Student: A tryptophan sits among the helices at this site on the MftR C-terminal domain-containing protein from Actinomycetes. How does a nanobody fit there?

The target is: MQAALRILDAELTAMTAGLAASGDPDSAIAGYRRFGELIDATPSLRAYQSDTMDRFVTVAAELLAERVGLSPGDPEPQIAAAALLGLWRVQFQSLRRHLATTSDPAKLHNEVTTDVRRAARLIENGLTSSWPS

The starting nanobody is: QVQLVESGGGLVRPGGSLRLSCAASGSSFELLTMGWYRQAPGKQRELVARINILNEIDYADSVKGRFTISRDNAKNAVYLQMNSLKPEDTAVYYCNAGGFFSPWFGYWGQGTQVTVSS

The two are predicted to dock like this:
């Protein structure tokens, strides 16, 4: 779980640092929203993003297995890689939602991190104990 | 936080070579996708080469076989070896460090000028 959160935090921190370095954060955020809409409307860009996610799971399992001395095919790195992808999807959706309501990079970072940590606690506490039956 | 400083640009004749360097400072360098982008006068910034945390590399079609990206995590550096340079390669070259899934939304260097002229 910690390695997964470090990777996601590095991604979010790089994004929010880019916004903070902008001379016009409101314009930069509007540009990010328009570019996100272009990706959603463009099948070749969506296919690229989907391929990137599939490759991510494959190699994340290899990296996680190496860190704990297991085989990439073992269930522990496999479920960890799948959890990382799930957490990334939470982060991505949280980012898009909060970009609609704030131009402050520090507030954005904090709000997205809060959502991702909430999702991570659900995974750590077990999915069956947290889901409605 | 990461700060990026490019170096190695300059004036070179067609067919020549240059090696660009990007020194990164800060933590988490090994967790970032590193890349080189370029912007020619009157054109939009375009990807040249990118290397992700998995060491998977993407090149623009226009530079394949001529340019090579590499990274050194121990030195917090990324390099672009540019061979067989053409006048069309004239641009400001920017180092970028971004996340695995959204690499273009991240840290940018100030840029280094590469001019290929006879």
């Amino acid at each position: 779980m910690q390695a997964a959160l470090r990777i996601l935090d590095a991604e979010l921190t790089a994004m929010t640092a880019g916004l903070a370095a902008s001379g016009d954060p409101d314009s930069a955020i509007a540009g990010y929203r328009r570019f996100g809409e272009l990706i959603d409307a463009t099948p070749s860009l969506r296919a690229y993003q989907s391929d990137t996610m599939d490759r991510f799971v494959t190699v994340a399992a290899e990296l996680l297995a190496e860190r704990v001395g297991l085989s990439p095919g073992d269930p522990e790195p496999q479920i960890a890689a799948a959890a990382l992808l799930g957490l990334w999807r939470v982060q991505f959706q949280s980012l898009r939602r909060h970009l609609a309501t704030t131009s402050d990079p520090a507030k954005l970072h904090n709000e997205v991190t809060t959502d991702v940590r909430r999702a991570a606690r659900l995974i750590e506490n077990g999915l069956t104990s947290s889901w409605p039956s | 936080q990461v700060q990026l400083v490019e170096s190695g640009g300059g004036l070179v004749r067609p067919g020549g070579s240059l090696r660009l360097s990007c020194a990164a400072s800060g933590s988490s360098f090994e967790l970032l996708t590193m890349g080189w982008y370029r912007q020619a006068p009157g054109k939009q910034r375009e990807l040249v080469a990118r290397i992700n945390i998995l060491n998977e590399i993407d090149y623009a079609d226009s530079v394949k076989g001529r340019f090579t990206i590499s990274r050194d995590n121990a030195k917090n550096a990324v390099y672009l070896q540019m061979n067989s340079l053409k006048p069309e390669d004239t641009a400001v070259y920017y180092c970028n460090a971004g996340g695995f899934f959204s690499p273009w939304f991240g840290y940018w260097g100030q840029g280094t000028q590469v001019t290929v002229s006879s």

Tutor: Every structure and binding effect here is computed, not measured. Numbering runs sequentially along each chain, with no antibody scheme. That tryptophan is the target's Trp88, which the nanobody reaches through its CDR3 loop.

Student: What about Phe100Leu + Phe101Met? Both CDR3 residues make backbone hydrogen bonds to the target's Glu11. Phe100 rests against target Thr52 and Phe56, and Phe101 against Glu11, Met53, Phe56 and Trp88.

Tutor: The candidate ranks worse, with no reliable placement on the target. Losing both rings may weaken this arrangement, but neither change can be blamed separately.

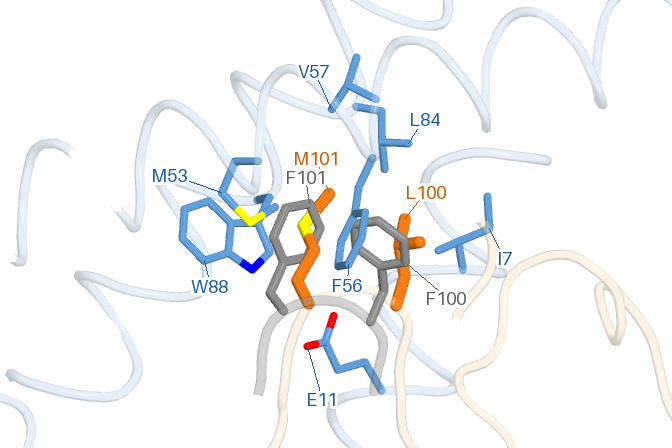
Phe100Leu + Phe101Met near target Glu11, Phe56 and Trp88, with old side chains gray, new ones orange and target residues blue. Throughout, dashed lines are the polar contacts of just the one model drawn; some don't hold up in repeat predictions, and the text doesn't count them.

Student: And Glu56Ile + Phe100Tyr? Glu56, in CDR2, forms a salt bridge with the target's Arg55.

Tutor: This is predicted to diminish binding. The docking is uncertain, so I can only suggest that the lost charge pair or the added hydroxyl matters.

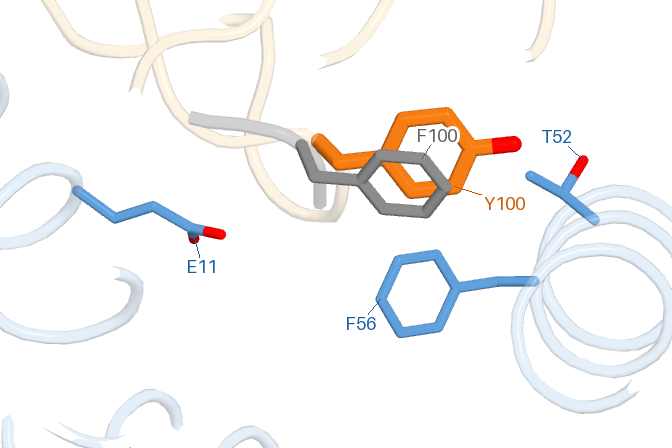
Phe100Tyr beside target Glu11, Thr52 and Phe56.

Student: Next is Leu31Ala + Gly106Phe. Leu31, in CDR1, lies against the target's Arg6 and Ala10, while CDR3's Gly106 grazes target Ala14, Met15 and Gly18.

Tutor: It is computed to be unfavorable, and no clear arrangement emerges. Alanine offers less nonpolar surface, and a ring may not fit where glycine sits.

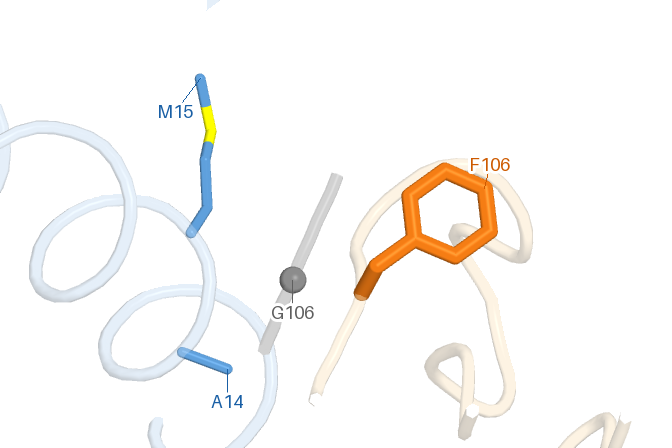
Gly106Phe near target Ala14 and Met15.

Student: How does Leu31Gln + Phe100Tyr fare, at the same spots by the target's Ala10 and Phe56?

Tutor: It is less likely to bind, by the model, and its position is unresolved. Both changes bring polar groups to nonpolar contacts, which may be costly.

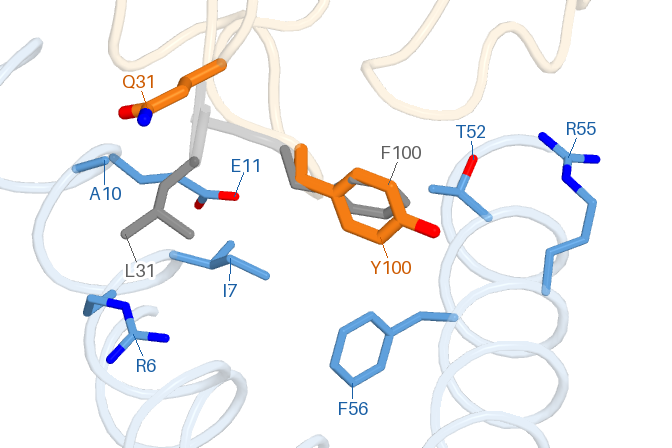
Leu31Gln + Phe100Tyr with target Arg6, Ala10, Thr52 and Phe56.

Student: Leu31Pro + Gly106Ser revisits the two positions facing the target's Ala10 and Ala14. What happens?

Tutor: The modelled interface deteriorates, leaving no trustworthy contacts. Proline restricts the backbone and serine is less flexible than glycine, so either might disturb its loop.

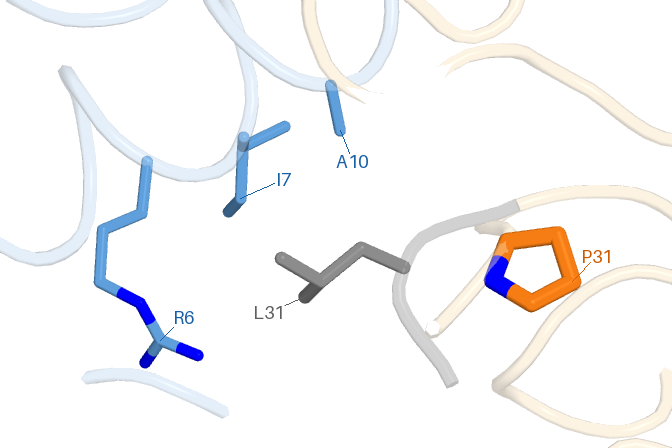
Leu31Pro, overlaid on the earlier design's pose, near target Arg6, Ile7 and Ala10.

Student: What of Phe100Ser + Tyr107Arg? Besides Phe100's contact with target Phe56, this involves CDR3's Tyr107, which covers the target's Ala14 and Ala17.

Tutor: That ranks worse, without a dependable fit. Serine and arginine are plausibly poor substitutes for rings on these largely nonpolar patches.

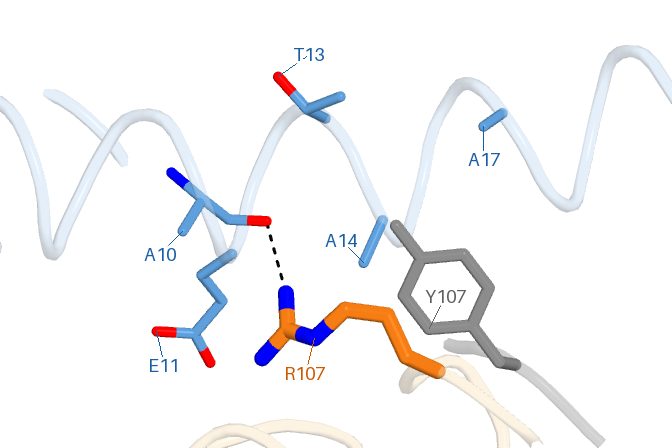
Tyr107Arg near target Thr13, Ala14 and Ala17.

Student: Then Asp58Val, alone? This CDR2 aspartate has no lasting contact with the target.

Tutor: The change is computed to be unfavorable. The nanobody's placement is doubtful, and the contacts offer no explanation.

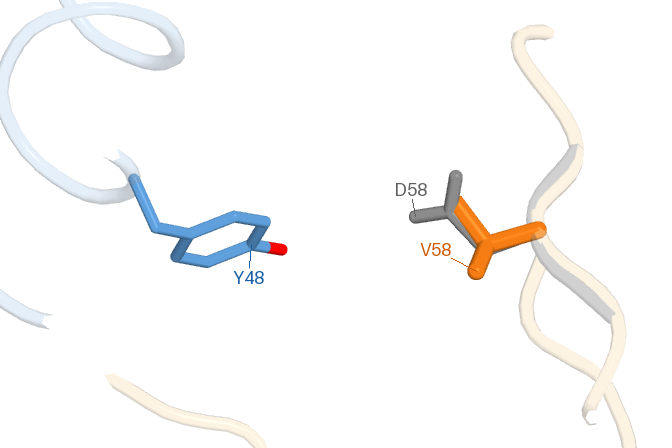
Asp58Val, overlaid on the earlier design's pose, with target Tyr48.

Student: And Phe101Ile, replacing the ring that meets the target's Met53, Phe56 and Trp88?

Tutor: Predicted binding diminishes, with no settled orientation. Isoleucine is short and branches near the backbone, so it may not reach into that pocket. The starting sequence remains the working design.

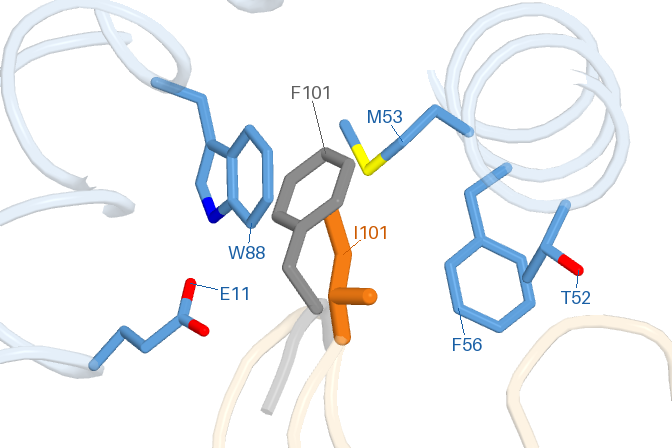
Phe101Ile with target Glu11, Met53, Phe56 and Trp88.

Student: Consider Glu56Leu + Phe100Leu. The old residues pair with the target's Arg55 and lean on its Thr52 and Phe56, respectively.

Tutor: The modelled interface improves, and this becomes the working design. The nanobody shifts: Leu56 lies against target Arg55, Phe56 and Val59, while Leu100 keeps the backbone bond to Glu11 and the contact with Phe56. The binder's Asp58 takes over the salt bridge to Arg55, and its Ile53 and Leu54 reach target Ile7 and Ala60. Its Phe101 loses the bond to Glu11, and Tyr107 leaves Ala14. Broader nonpolar contact may outweigh those losses, though the credit belongs to the pair.

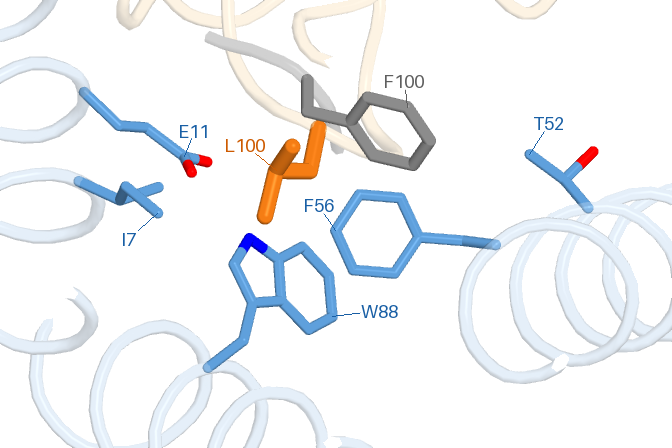
Phe100Leu with target Ile7, Glu11, Thr52 and Phe56.

Student: From there, what does Ala97Ile + Tyr107Trp do? In CDR3, Ala97 just brushes the target's Ala14, and Tyr107 now covers target Ala17, Gly18 and Ala21.

Tutor: It ranks far worse and cannot be placed reliably. Small target residues let the loop lie close, so extra bulk may push it away.

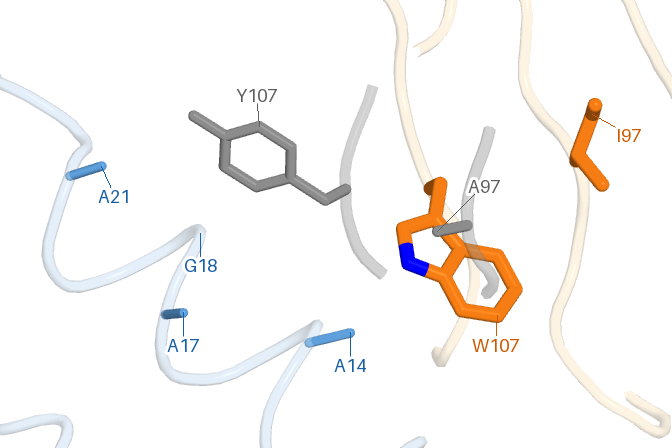
Ala97Ile + Tyr107Trp along target Ala14, Ala17, Gly18 and Ala21.

Student: How about Leu54Phe? This CDR2 leucine nestles against the target's Phe56, Val59 and Ala60.

Tutor: By the model, the candidate is much less likely to bind, and its docking is unclear. The patch is nonpolar, but a larger, rigid ring may be the wrong shape for it.

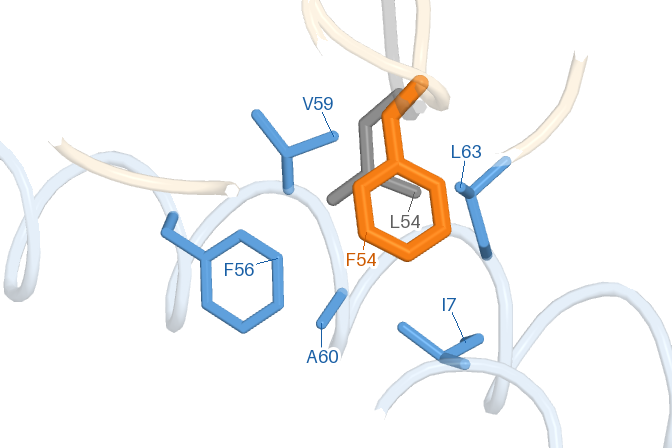
Leu54Phe near target Phe56, Val59, Ala60 and Leu63.

Student: And Leu31Gly + Leu100Phe? Leu31 now touches the target's Arg6, Ile7 and Ala10, and Leu100 touches target Glu11 and Phe56.

Tutor: The modelled interface deteriorates sharply, with no credible arrangement. Glycine strips away a contacting side chain, and the restored ring may not suit the shifted position. Their effects cannot be separated.

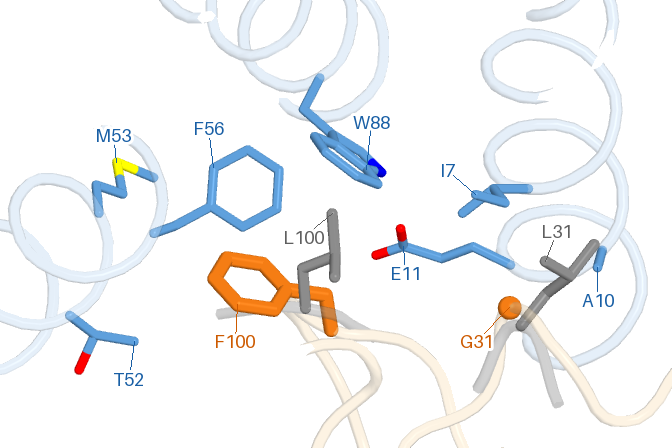
Leu31Gly + Leu100Phe with target Ile7, Ala10, Glu11 and Phe56.

Student: What follows from Asp58Lys + Phe105Leu? Asp58 holds the salt bridge to the target's Arg55, and CDR3's Phe105 sits among target Tyr32, Phe35 and Phe92.

Tutor: The pair is predicted to boost binding and is carried forward. Lys58 has no persistent partner, while Leu105 settles against target Met15 and Phe35. The nanobody moves again: its Arg50 meets target Tyr48, and its Asn52 hydrogen-bonds to Tyr48 and Thr52. Binder Leu31, Leu32 and Ile53 lose their respective contacts with target Ile7, Ala10 and Phe56. The gain may come from this repositioning, which either change could drive.

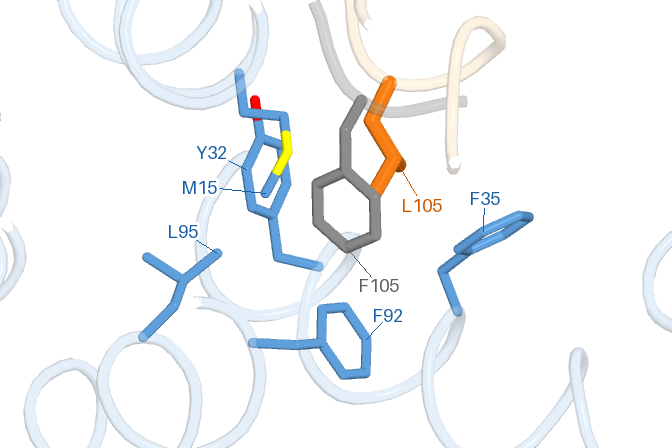
Phe105Leu among target Met15, Tyr32, Phe35 and Phe92.

Student: Now Arg50Tyr, at the CDR2 position resting on the target's Tyr48?

Tutor: This is computed to be favorable, giving a new working design. Tyr50 keeps that contact, and the binder's Thr33 now both touches and hydrogen-bonds to Tyr48. An aromatic neighbor probably seats the target's ring better than a flexible, charged chain does.

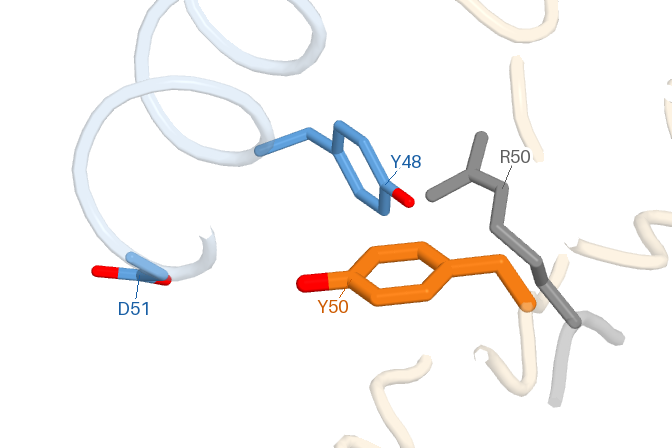
Arg50Tyr beside target Tyr48 and Asp51.

Student: What about Phe101Met by itself? Phe101 now makes backbone bonds to the target's Glu11 and Gln49, and its side chain meets target Glu11, Thr52, Met53, Phe56, Leu85 and Trp88.

Tutor: It ranks about the same, so the working design keeps phenylalanine. Met101 retains the backbone bonds and most of the pocket, giving up packing against Glu11 and Leu85 but reaching target Phe92. A long, flexible nonpolar chain can apparently replace the ring here, although the earlier candidate pairing it with Phe100Leu ranks worse in the starting background.

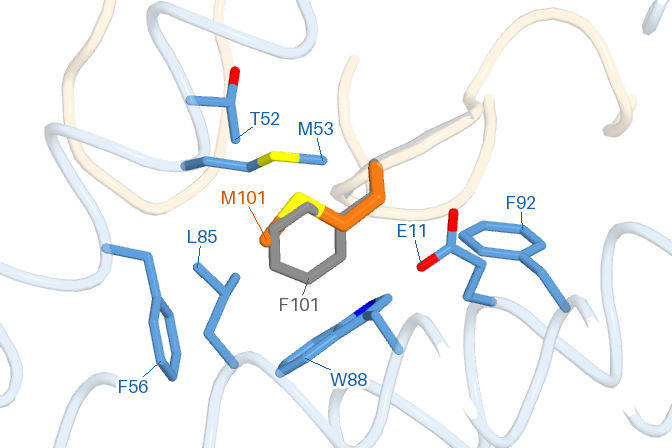
Phe101Met among target Met53, Phe56, Leu85, Trp88 and Phe92.

Student: And Tyr50Arg + Trp104Gly? Tyr50 leans on the target's Tyr48, and CDR3's Trp104 spans target Phe35, Ile39, Leu45, Tyr48 and Gln49.

Tutor: The result ranks far worse. Arg50 still meets Tyr48, but Gly104 holds on to nothing. The binder's Thr33 loses its packing on Tyr48, and its Ser102 loses a hydrogen bond to target Gln49. New contacts from binder Leu32 to Ala10 and Ser102 to Glu11 do not compensate. Arginine is already the less favored residue at position 50, and emptying the tryptophan's hydrophobic groove probably adds to the cost.

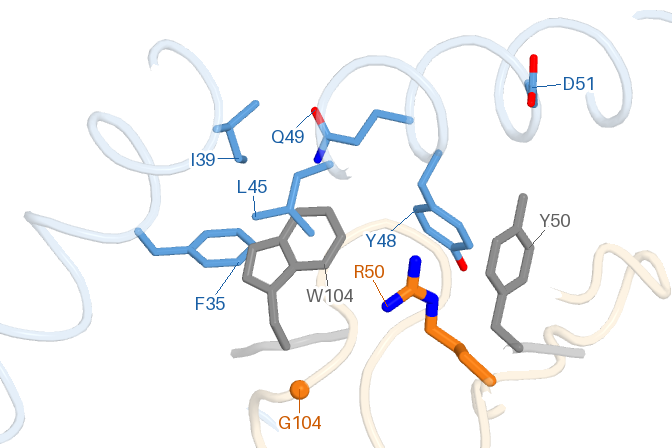
Tyr50Arg + Trp104Gly with target Phe35, Ile39, Leu45, Tyr48 and Gln49.

Student: Which design comes out best overall?

Tutor: The one carrying Arg50Tyr + Glu56Leu + Asp58Lys + Phe100Leu + Phe105Leu. It ranks far better than the start, though its predicted interface is only moderately certain.

Its sequence is: QVQLVESGGGLVRPGGSLRLSCAASGSSFELLTMGWYRQAPGKQRELVAYINILNLIKYADSVKGRFTISRDNAKNAVYLQMNSLKPEDTAVYYCNAGGLFSPWLGYWGQGTQVTVSS

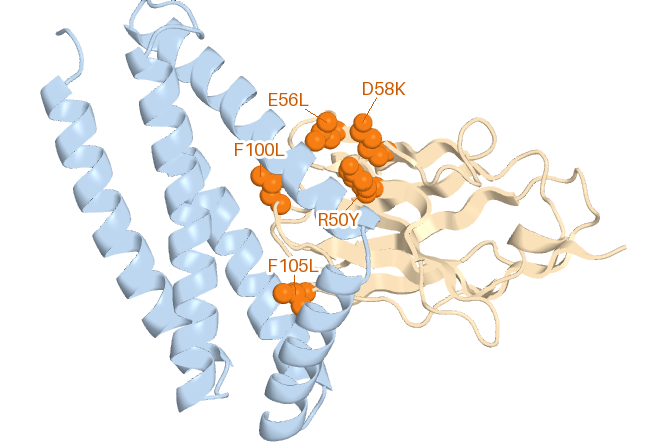
The whole final complex, with the target pale blue, the nanobody pale orange and side chains that differ from the start as orange spheres.

Student: So what does this target want from a binder?

Tutor: The predictions favor a nonpolar CDR3 held by hydrogen bonds to the target's Glu11, Met15, Tyr48 and Gln49, mostly through the loop's backbone. Binder position 101 suits phenylalanine or methionine in the pocket by target Met53, Phe56 and Trp88. Tryptophan at 104 fills the groove by target Phe35, Ile39 and Leu45. The target's Tyr48 is a second anchor, favoring tyrosine at binder position 50 with hydrogen bonds from Thr33 and Asn52.

Around these, the predictions favor leucine at 31, 54, 56, 100 and 105, and tyrosine at 107, though only position 54 has a single-change comparison. The salt bridge to target Arg55 appears dispensable. They disfavor phenylalanine at 54, isoleucine at 101 and, for unclear reasons, valine at 58. Paired changes also caution against shrinking 31 or 104, putting polar groups at 100, and adding bulk against the target's helix from Ala14 to Ala21.